User: My target is a predicted thioesterase: MSHVNECPIRVYIEDTDAGGIVFYANYLRFMERGRTEWLRDLNLQQGELLAQGVQLVVSRLECRYLRPAMLDDPLVVETSVTACQRTRITFTQRVLKDGECLCEGQVHVACISADTQRPMRLPDHFQAAVAPSA

My starting design is an 81-residue minibinder: LKPSQKQVKYKLPVTAESKDGEIKGNLIITKTKDKDEDVLDLIIEPEDKDSDFPGMGPKQLDEAIDFLKENEADYKKKLKN

Backbone model:
């Protein structure tokens, strides 16, 4: 079973445009937080990775916006991995309100050396988290 | 009704620092309106074909979000209808 993280988010006024609707690009921040918590579930803290000279960076991101979120909405960012290669990983993410999907994302991440900015191998325990779901 | 898509594309210069100096690239931002769905696509391209730009770290992602906020009125105008 693939590891899934569910990250609670509360929509605050800073996340919204005039009219109280979440500005669509802020979903990227919600999803980034979800990926951070997904890594934390594996004892992979980005601060520790960076101290070891390892960075995870987004090489491509695609989002579909289905329904708006509003000020004060309680949301959940659902994060899982759908592909893992030696130096790259693909996250599939959904932003949910009461189980209804508001936004779907696919986020392609590269593992790089902080010093050289060149590709390097992902930590070994990513493979355990990417087991196929049944 | 074949042509139901409208698209806006932007090219935002981005940089990253390595031990060998500054790396330059471009964030290609594409927003597509297809009927009832808006799709945002962000991709990194190196500025120089002989170099790489590996991707967006947290700083570059924040810059992309700020760019999108500053250009929201333009996106709405170009994708209107």
């Amino acid at each position: 079973m693939s590891h899934v993280n569910e990250c609670p988010i509360r929509v605050y006024i800073e996340d919204t445009d005039a009219g109280g609707i979440v500005f669509y690009a802020n979903y990227l921040r919600f999803m980034e937080r979800g990926r951070t918590e997904w890594l934390r579930d594996l004892n992979l803290q980005q601060g520790e990775l960076l101290a070891q000279g390892v960075q995870l960076v987004v090489s491509r991101l695609e989002c579909r916006y289905l329904r708006p979120a509003m000020l004060d909405d309680p949301l959940v960012v659902e994060t899982s991995v759908t592909a893992c290669q030696r130096t790259r990983i693909t996250f599939t993410q959904r932003v949910l309100k009461d189980g209804e999907c508001l936004c779907e994302g696919q986020v392609h991440v590269a593992c790089i050396s902080a010093d050289t900015q060149r590709p390097m191998r992902l930590p070994d325990h990513f493979q355990a988290a990417v087991a196929p779901s049944a | 009704l074949k042509p139901s898509q409208k698209q806006v594309k932007y090219k935002l210069p981005v940089t990253a620092e390595s031990k060998d100096g500054e790396i330059k690239g471009n964030l290609i931002i594409t927003k597509t309106k297809d009927k009832d769905e808006d799709v945002l696509d962000l991709i990194i391209e190196p500025e120089d074909k002989d170099s790489d730009f590996p991707g967006m770290g947290p700083k570059q992602l924040d810059e992309a979000i700020d760019f999108l906020k500053e250009n929201e009125a333009d996106y709405k105008k170009k994708l209107k209808n």

Where do they meet?

Advisor: The binder's third strand pairs with the target strand from S59 to Y65. Its helix lies against target F23, Y24, A25, L28, R29 and E32, while its loops reach target V58, I112 and D115 to Q117. All structures and outcomes here are computed predictions, unverified by measurement.

User: Binder E37, in a loop, rests on target L66, and binder I43, in the pairing strand, on target R60. With E to P at position 37 and I to V at position 43, would binding get stronger?

Advisor: No, it is predicted to weaken greatly. P37 only grazes target L66, and V43 target L61 and E62. The binder shifts, and its S18 and K19 lose contacts with the target's D115 to Q117 loop. Proline may restrict the approach to the strand, though this candidate cannot separate the changes.

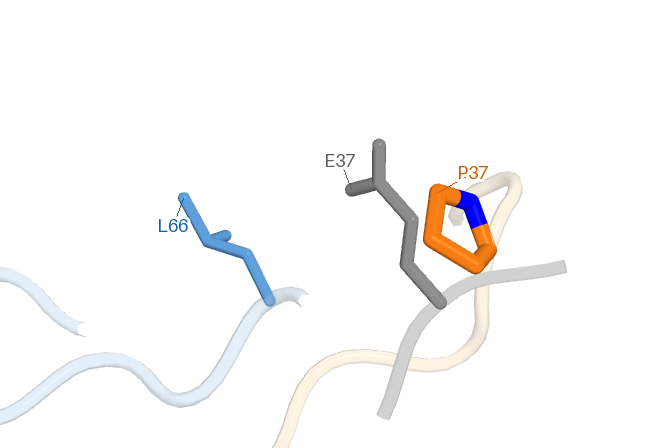
E to P at position 37, old binder overlaid on the new pose, with the old side chain gray, the new orange and target L66 blue. These views use one predicted model apiece and draw its polar contacts as dashes; a bond that most other predictions lack is treated as absent in the text.

User: Binder P46, in the same strand, has no steady target contact. Does P to L at position 46 weaken binding?

Advisor: Yes, the predicted loss is large. L46 gains a backbone hydrogen bond with target S59, but the pose moves and binder S18 and K19 again lose contacts, perhaps outweighing the gain. The starting sequence remains the working design.

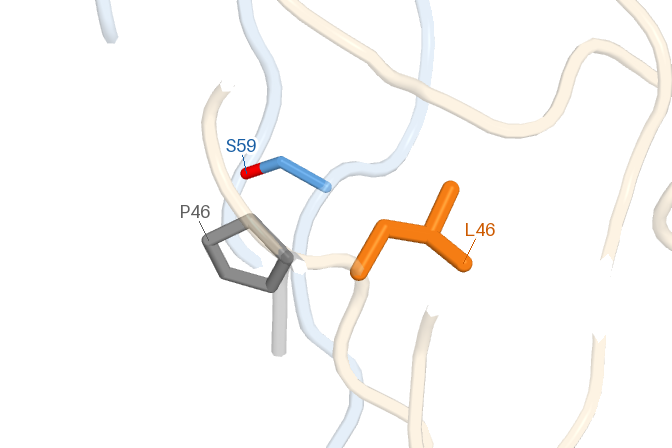
P to L at position 46 beside target S59, old binder overlaid on the new pose.

User: Binder K31, in the second strand, touches target Y24, and helix residue D62 forms a salt bridge with target R29. My colleague thinks K to I at position 31 with D to S at position 62 binds more poorly. Is that true?

Advisor: No, it is predicted to bind more strongly, and becomes the working design. I31 still meets target Y24, although binder L68 no longer does, and S62 hardly reaches target R29. Isoleucine favors strands and may suit the aromatic ring better than charged lysine, but either change could be responsible.

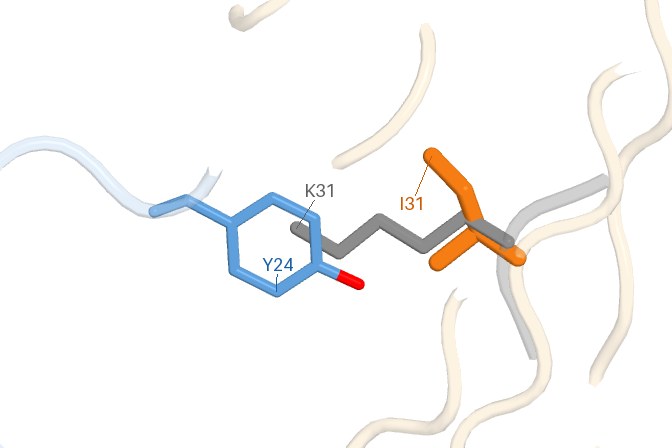
K to I at position 31 beside target Y24.

User: Binder S18 touches target T116 and Q117, and binder L40 touches target Y24, L28 and Y65. Would S to T at position 18 with L to I at position 40 strengthen binding?

Advisor: No, predicted binding stays about the same. T18 keeps both loop contacts. I40 loses target L28 but retains both tyrosines and its backbone bond to target C63, which may suffice.

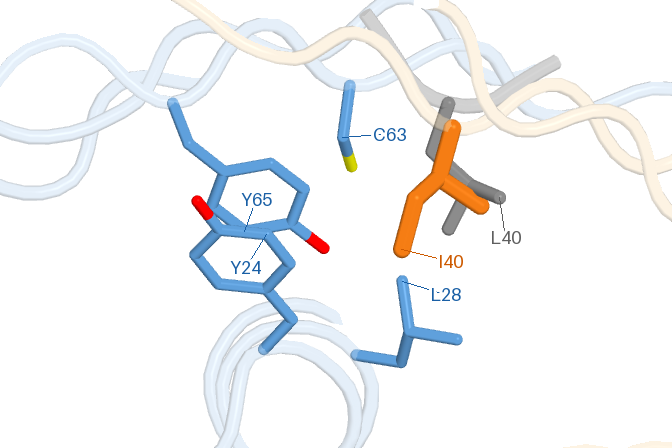
L to I at position 40 among target Y24, L28, C63 and Y65.

User: P58, in the binder's helix, only brushes target E32. Does P to Y at position 58 weaken binding?

Advisor: No, modelled binding looks unaffected. Y58 merely brushes target R29 instead, so the ring probably adds little buried surface.

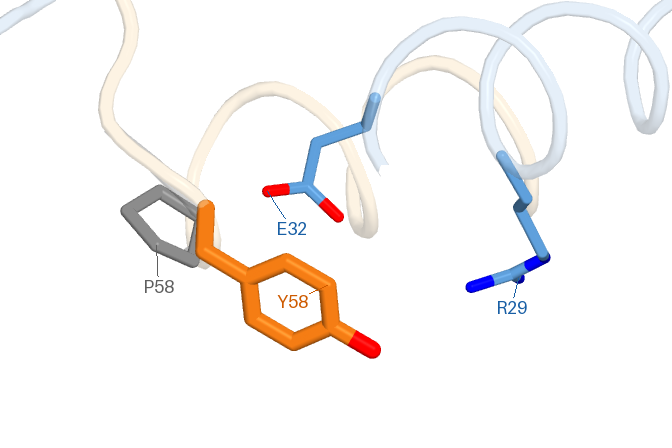
P to Y at position 58 near target R29 and E32.

User: Binder K19 touches target D115 and T116, and helix residue L68 sits against target F23 and A25. Is K to L at position 19 with L to R at position 68 worse, as my colleague suspects?

Advisor: Yes, predicted binding is far weaker. L19 keeps its backbone bond to target D115 but loses T116, and R68 finds no steady contact. Packing between binder M56 and target V58 also goes. Arginine may fit the nonpolar patch poorly, though neither change is tested alone.

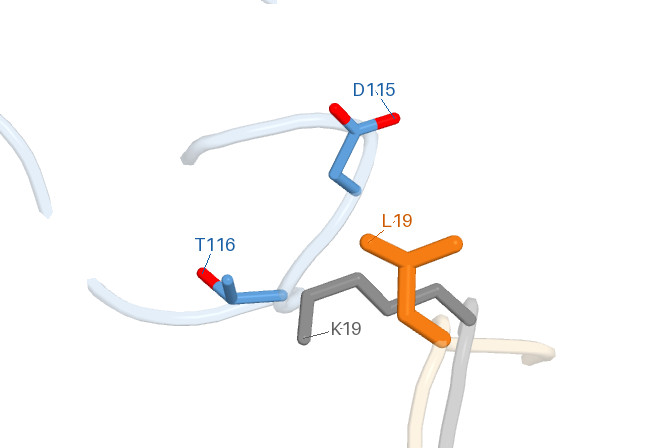
K to L at position 19 beside target D115 and T116.

User: Binder loop residue M56 nestles against target V58 and bonds to its backbone, while helix residue Y75 skims target F23 and Y24. With M to W at position 56 and Y to L at position 75, would binding get stronger?

Advisor: No, it is expected to weaken instead. L75 settles against both target rings, while W56 keeps the backbone bond but loses the packing. Rigid, bulky tryptophan may fit less well than flexible methionine, although L75 could contribute.

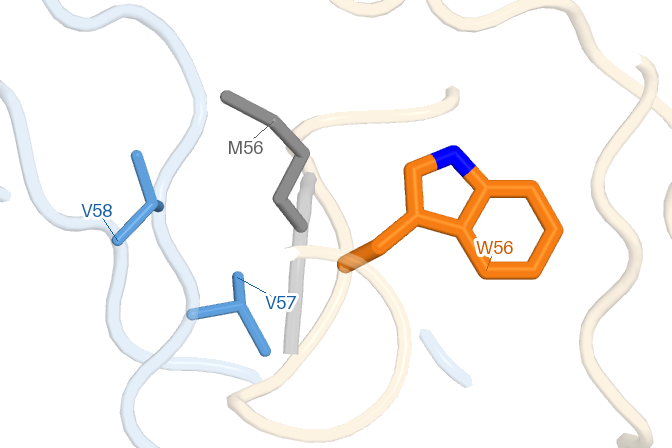
M to W at position 56 beside target V57 and V58.

User: K69, in the binder's helix, leans on target F23. Does K to R at position 69 weaken binding?

Advisor: No, it looks unaffected in the prediction. R69 keeps that contact, plausibly because both long, positive side chains can lie against a ring.

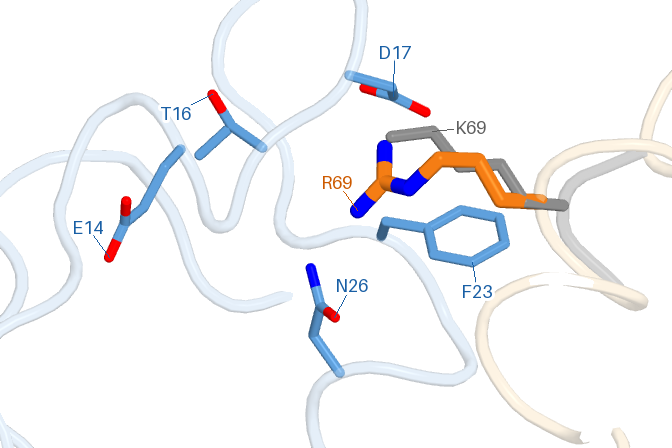
K to R at position 69 near target E14, T16, D17, F23 and N26.

User: Binder E37 now forms a salt bridge with target R64. Strand residue D41 forms one with target R60, close to the target's like-charged E62. My colleague expects poorer binding from E to L at position 37 with D to E at position 41. Do you?

Advisor: No, predicted binding is comparable. E41 preserves its bridge, and L37 lies against target R64, perhaps offsetting the lost charge pair.

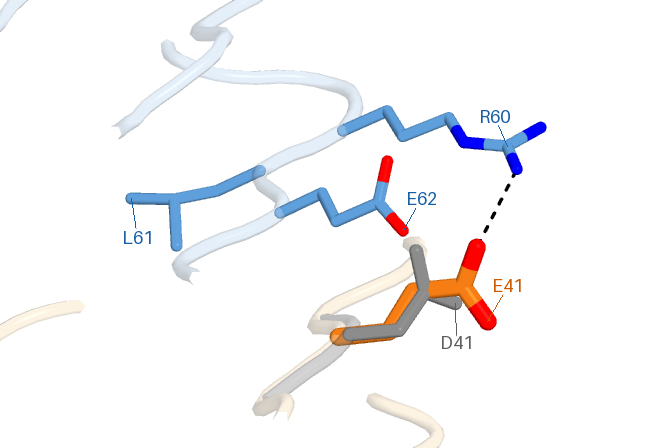
D to E at position 41 beside target R60, L61 and E62.

User: Binder I43 touches target R60, and binder M56 holds target V58. Would I to V at position 43 with M to P at position 56 strengthen binding?

Advisor: No, it is predicted to weaken. V43 keeps its contact, but P56 loses both the packing and the backbone bond with target V58, only grazing target V57 and Q117. Proline lacks an amide hydrogen and constrains the backbone, which may disrupt this loop.

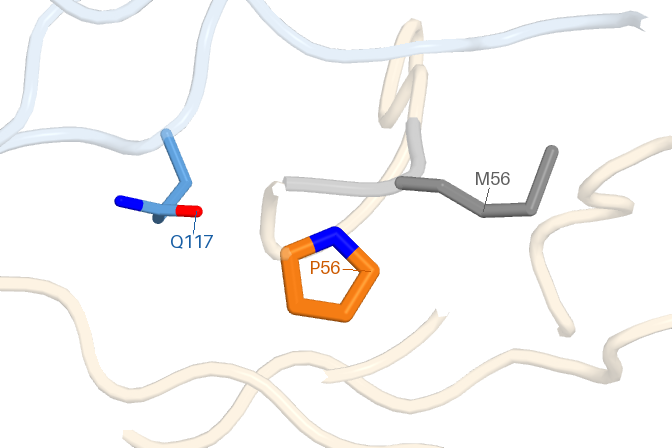
M to P at position 56 near target Q117, old binder overlaid on the new pose.

User: Given binder D41's bridge to target R60, does D to Q at position 41 weaken binding?

Advisor: No, computed binding is similar. Q41 gives up the bridge and touches target E62. Removing the charge may cancel an attraction and a repulsion together.

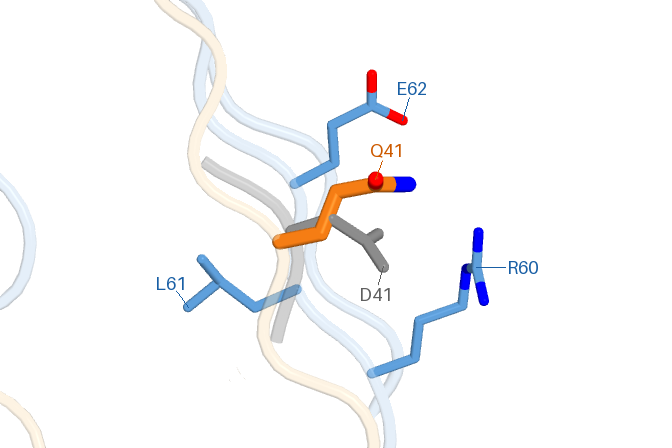
D to Q at position 41 beside target R60, L61 and E62.

User: Binder I43 meets target R60, and binder L68 covers target F23 and A25. Does I to V at position 43 with L to A at position 68 bind more poorly, as my colleague believes?

Advisor: No, the predictions are comparable. V43 still meets target R60, and A68 keeps target F23 while losing A25. A small nonpolar residue apparently suffices there.

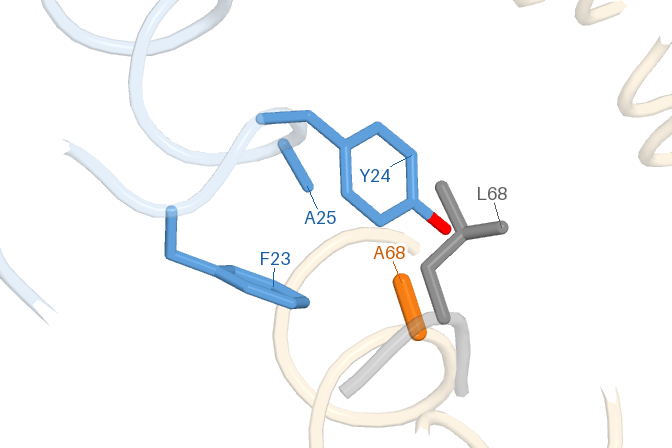
L to A at position 68 near target F23, Y24 and A25.

User: Binder loop residue D36 scarcely reaches target Y65 and L66. With D to E at position 36, would binding get stronger?

Advisor: No, it is expected to stay about the same. E36 has no lasting target contact, probably facing solvent.

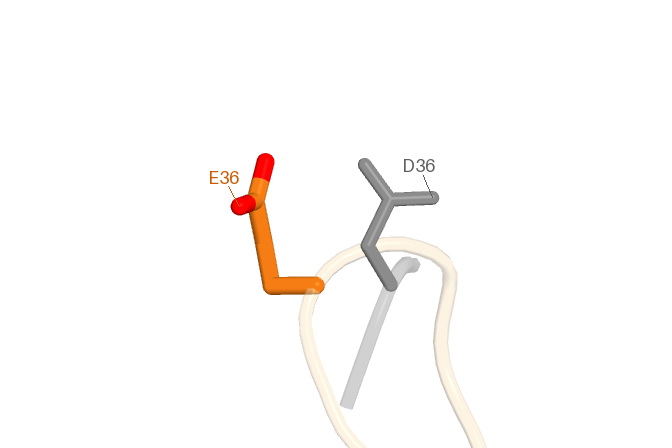
D to E at position 36, with no target residue close enough to draw.

User: Binder I43 lies against target R60. Does I to V at position 43 alone weaken binding?

Advisor: No, predicted binding looks unaffected, and V43 keeps the contact. This points to the prolines at binder positions 37 and 56 as the likelier causes of those earlier losses.

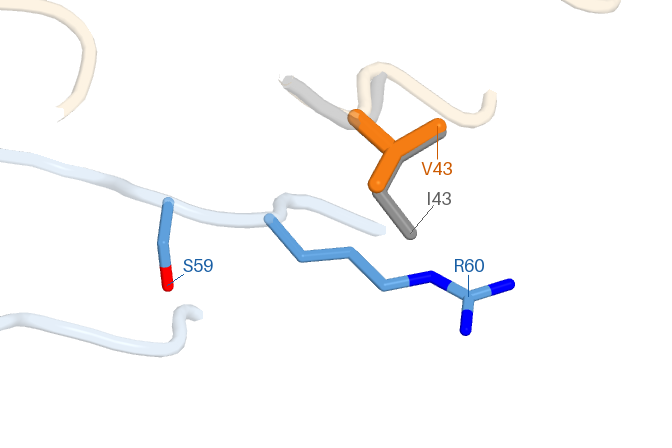
I to V at position 43 beside target S59 and R60.

User: Binder D41 pairs with target R60, and helix residue I65 sits among target A25, L28 and R29. My colleague thinks D to N at position 41 with I to L at position 65 is worse. Is it?

Advisor: No, modelled binding is comparable. N41 only skims target R60 to E62, again suggesting that the bridge is dispensable. L65, similar in size to isoleucine, keeps the same neighbors.

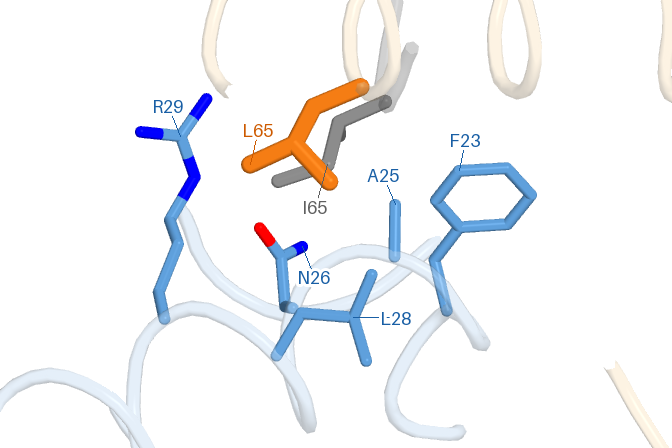
I to L at position 65 among target F23, A25, N26, L28 and R29.

User: Binder D36 sits at the fringe of target Y65 and L66. Would D to N at position 36 strengthen binding?

Advisor: No, the prediction stays about level. N36 makes no steady target contact, so charge here seems to matter little.

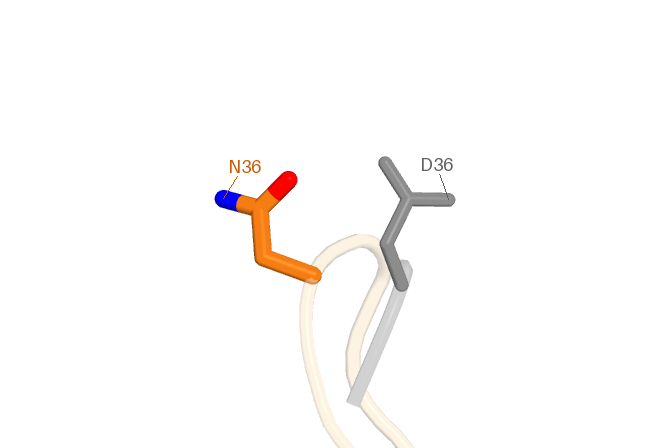
D to N at position 36, with no target residue near enough to show.

User: In the working design, which carries I31 and S62, P46 still lacks a steady target contact. Does P to L at position 46 weaken binding here?

Advisor: No, it is predicted to strengthen binding, and is kept. L46 rests on target S59 and bonds to its backbone, plausibly helped by the amide hydrogen that proline lacks. The strand pairing slides by two residues: binder L40, L42 and I44 now bond to target Y65, C63 and L61, respectively. Binder D41 bridges to target R64.

Unlike in the earlier candidate with this change, binder S18 and K19 keep their loop contacts, which may explain the reversal. The contacts do not show how I31 or S62 permits that.

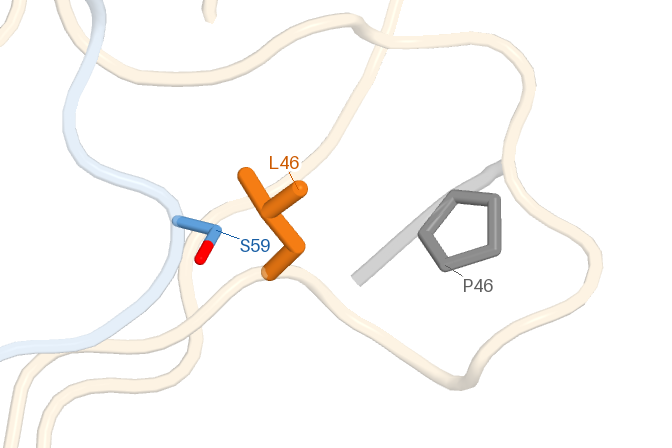
P to L at position 46 beside target S59, with the previous binder laid onto the new pose.

User: Which design is best overall?

Advisor: The one carrying I31, L46 and S62, predicted to bind far better than the start: LKPSQKQVKYKLPVTAESKDGEIKGNLIITITKDKDEDVLDLIIELEDKDSDFPGMGPKQLSEAIDFLKENEADYKKKLKN

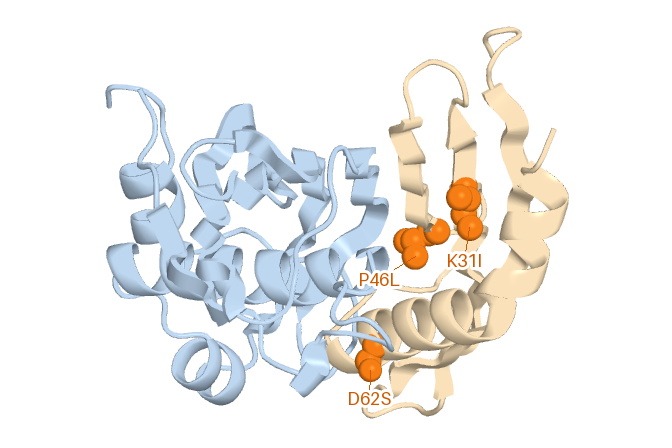
The final complex, target pale blue and binder pale orange, with side chains that differ from the start as orange spheres.

User: What does this target want from a binder?

Advisor: The predictions favor a strand whose backbone pairs with target S59 to Y65 through binder positions 40, 42, 44 and 46, all nonpolar here. Acidic residues at 41 and 45 face target R64 and R60, although the charge at 41 looks optional before the strand slides.

They also favor nonpolar helix residues at binder positions 61, 65 and 68 against target F23, A25 and L28. Binder S18 and K19 hold the target's D115 to Q117 loop, and a flexible, nonpolar methionine at 56 suits target V58.

They argue against proline at binder positions 37 and 56 and, less certainly because the changes come paired, tryptophan at 56 and arginine at 68. Leucine at 46 is favored only alongside I31 and S62, so avoid gaining strand contacts at the cost of the loop's hold.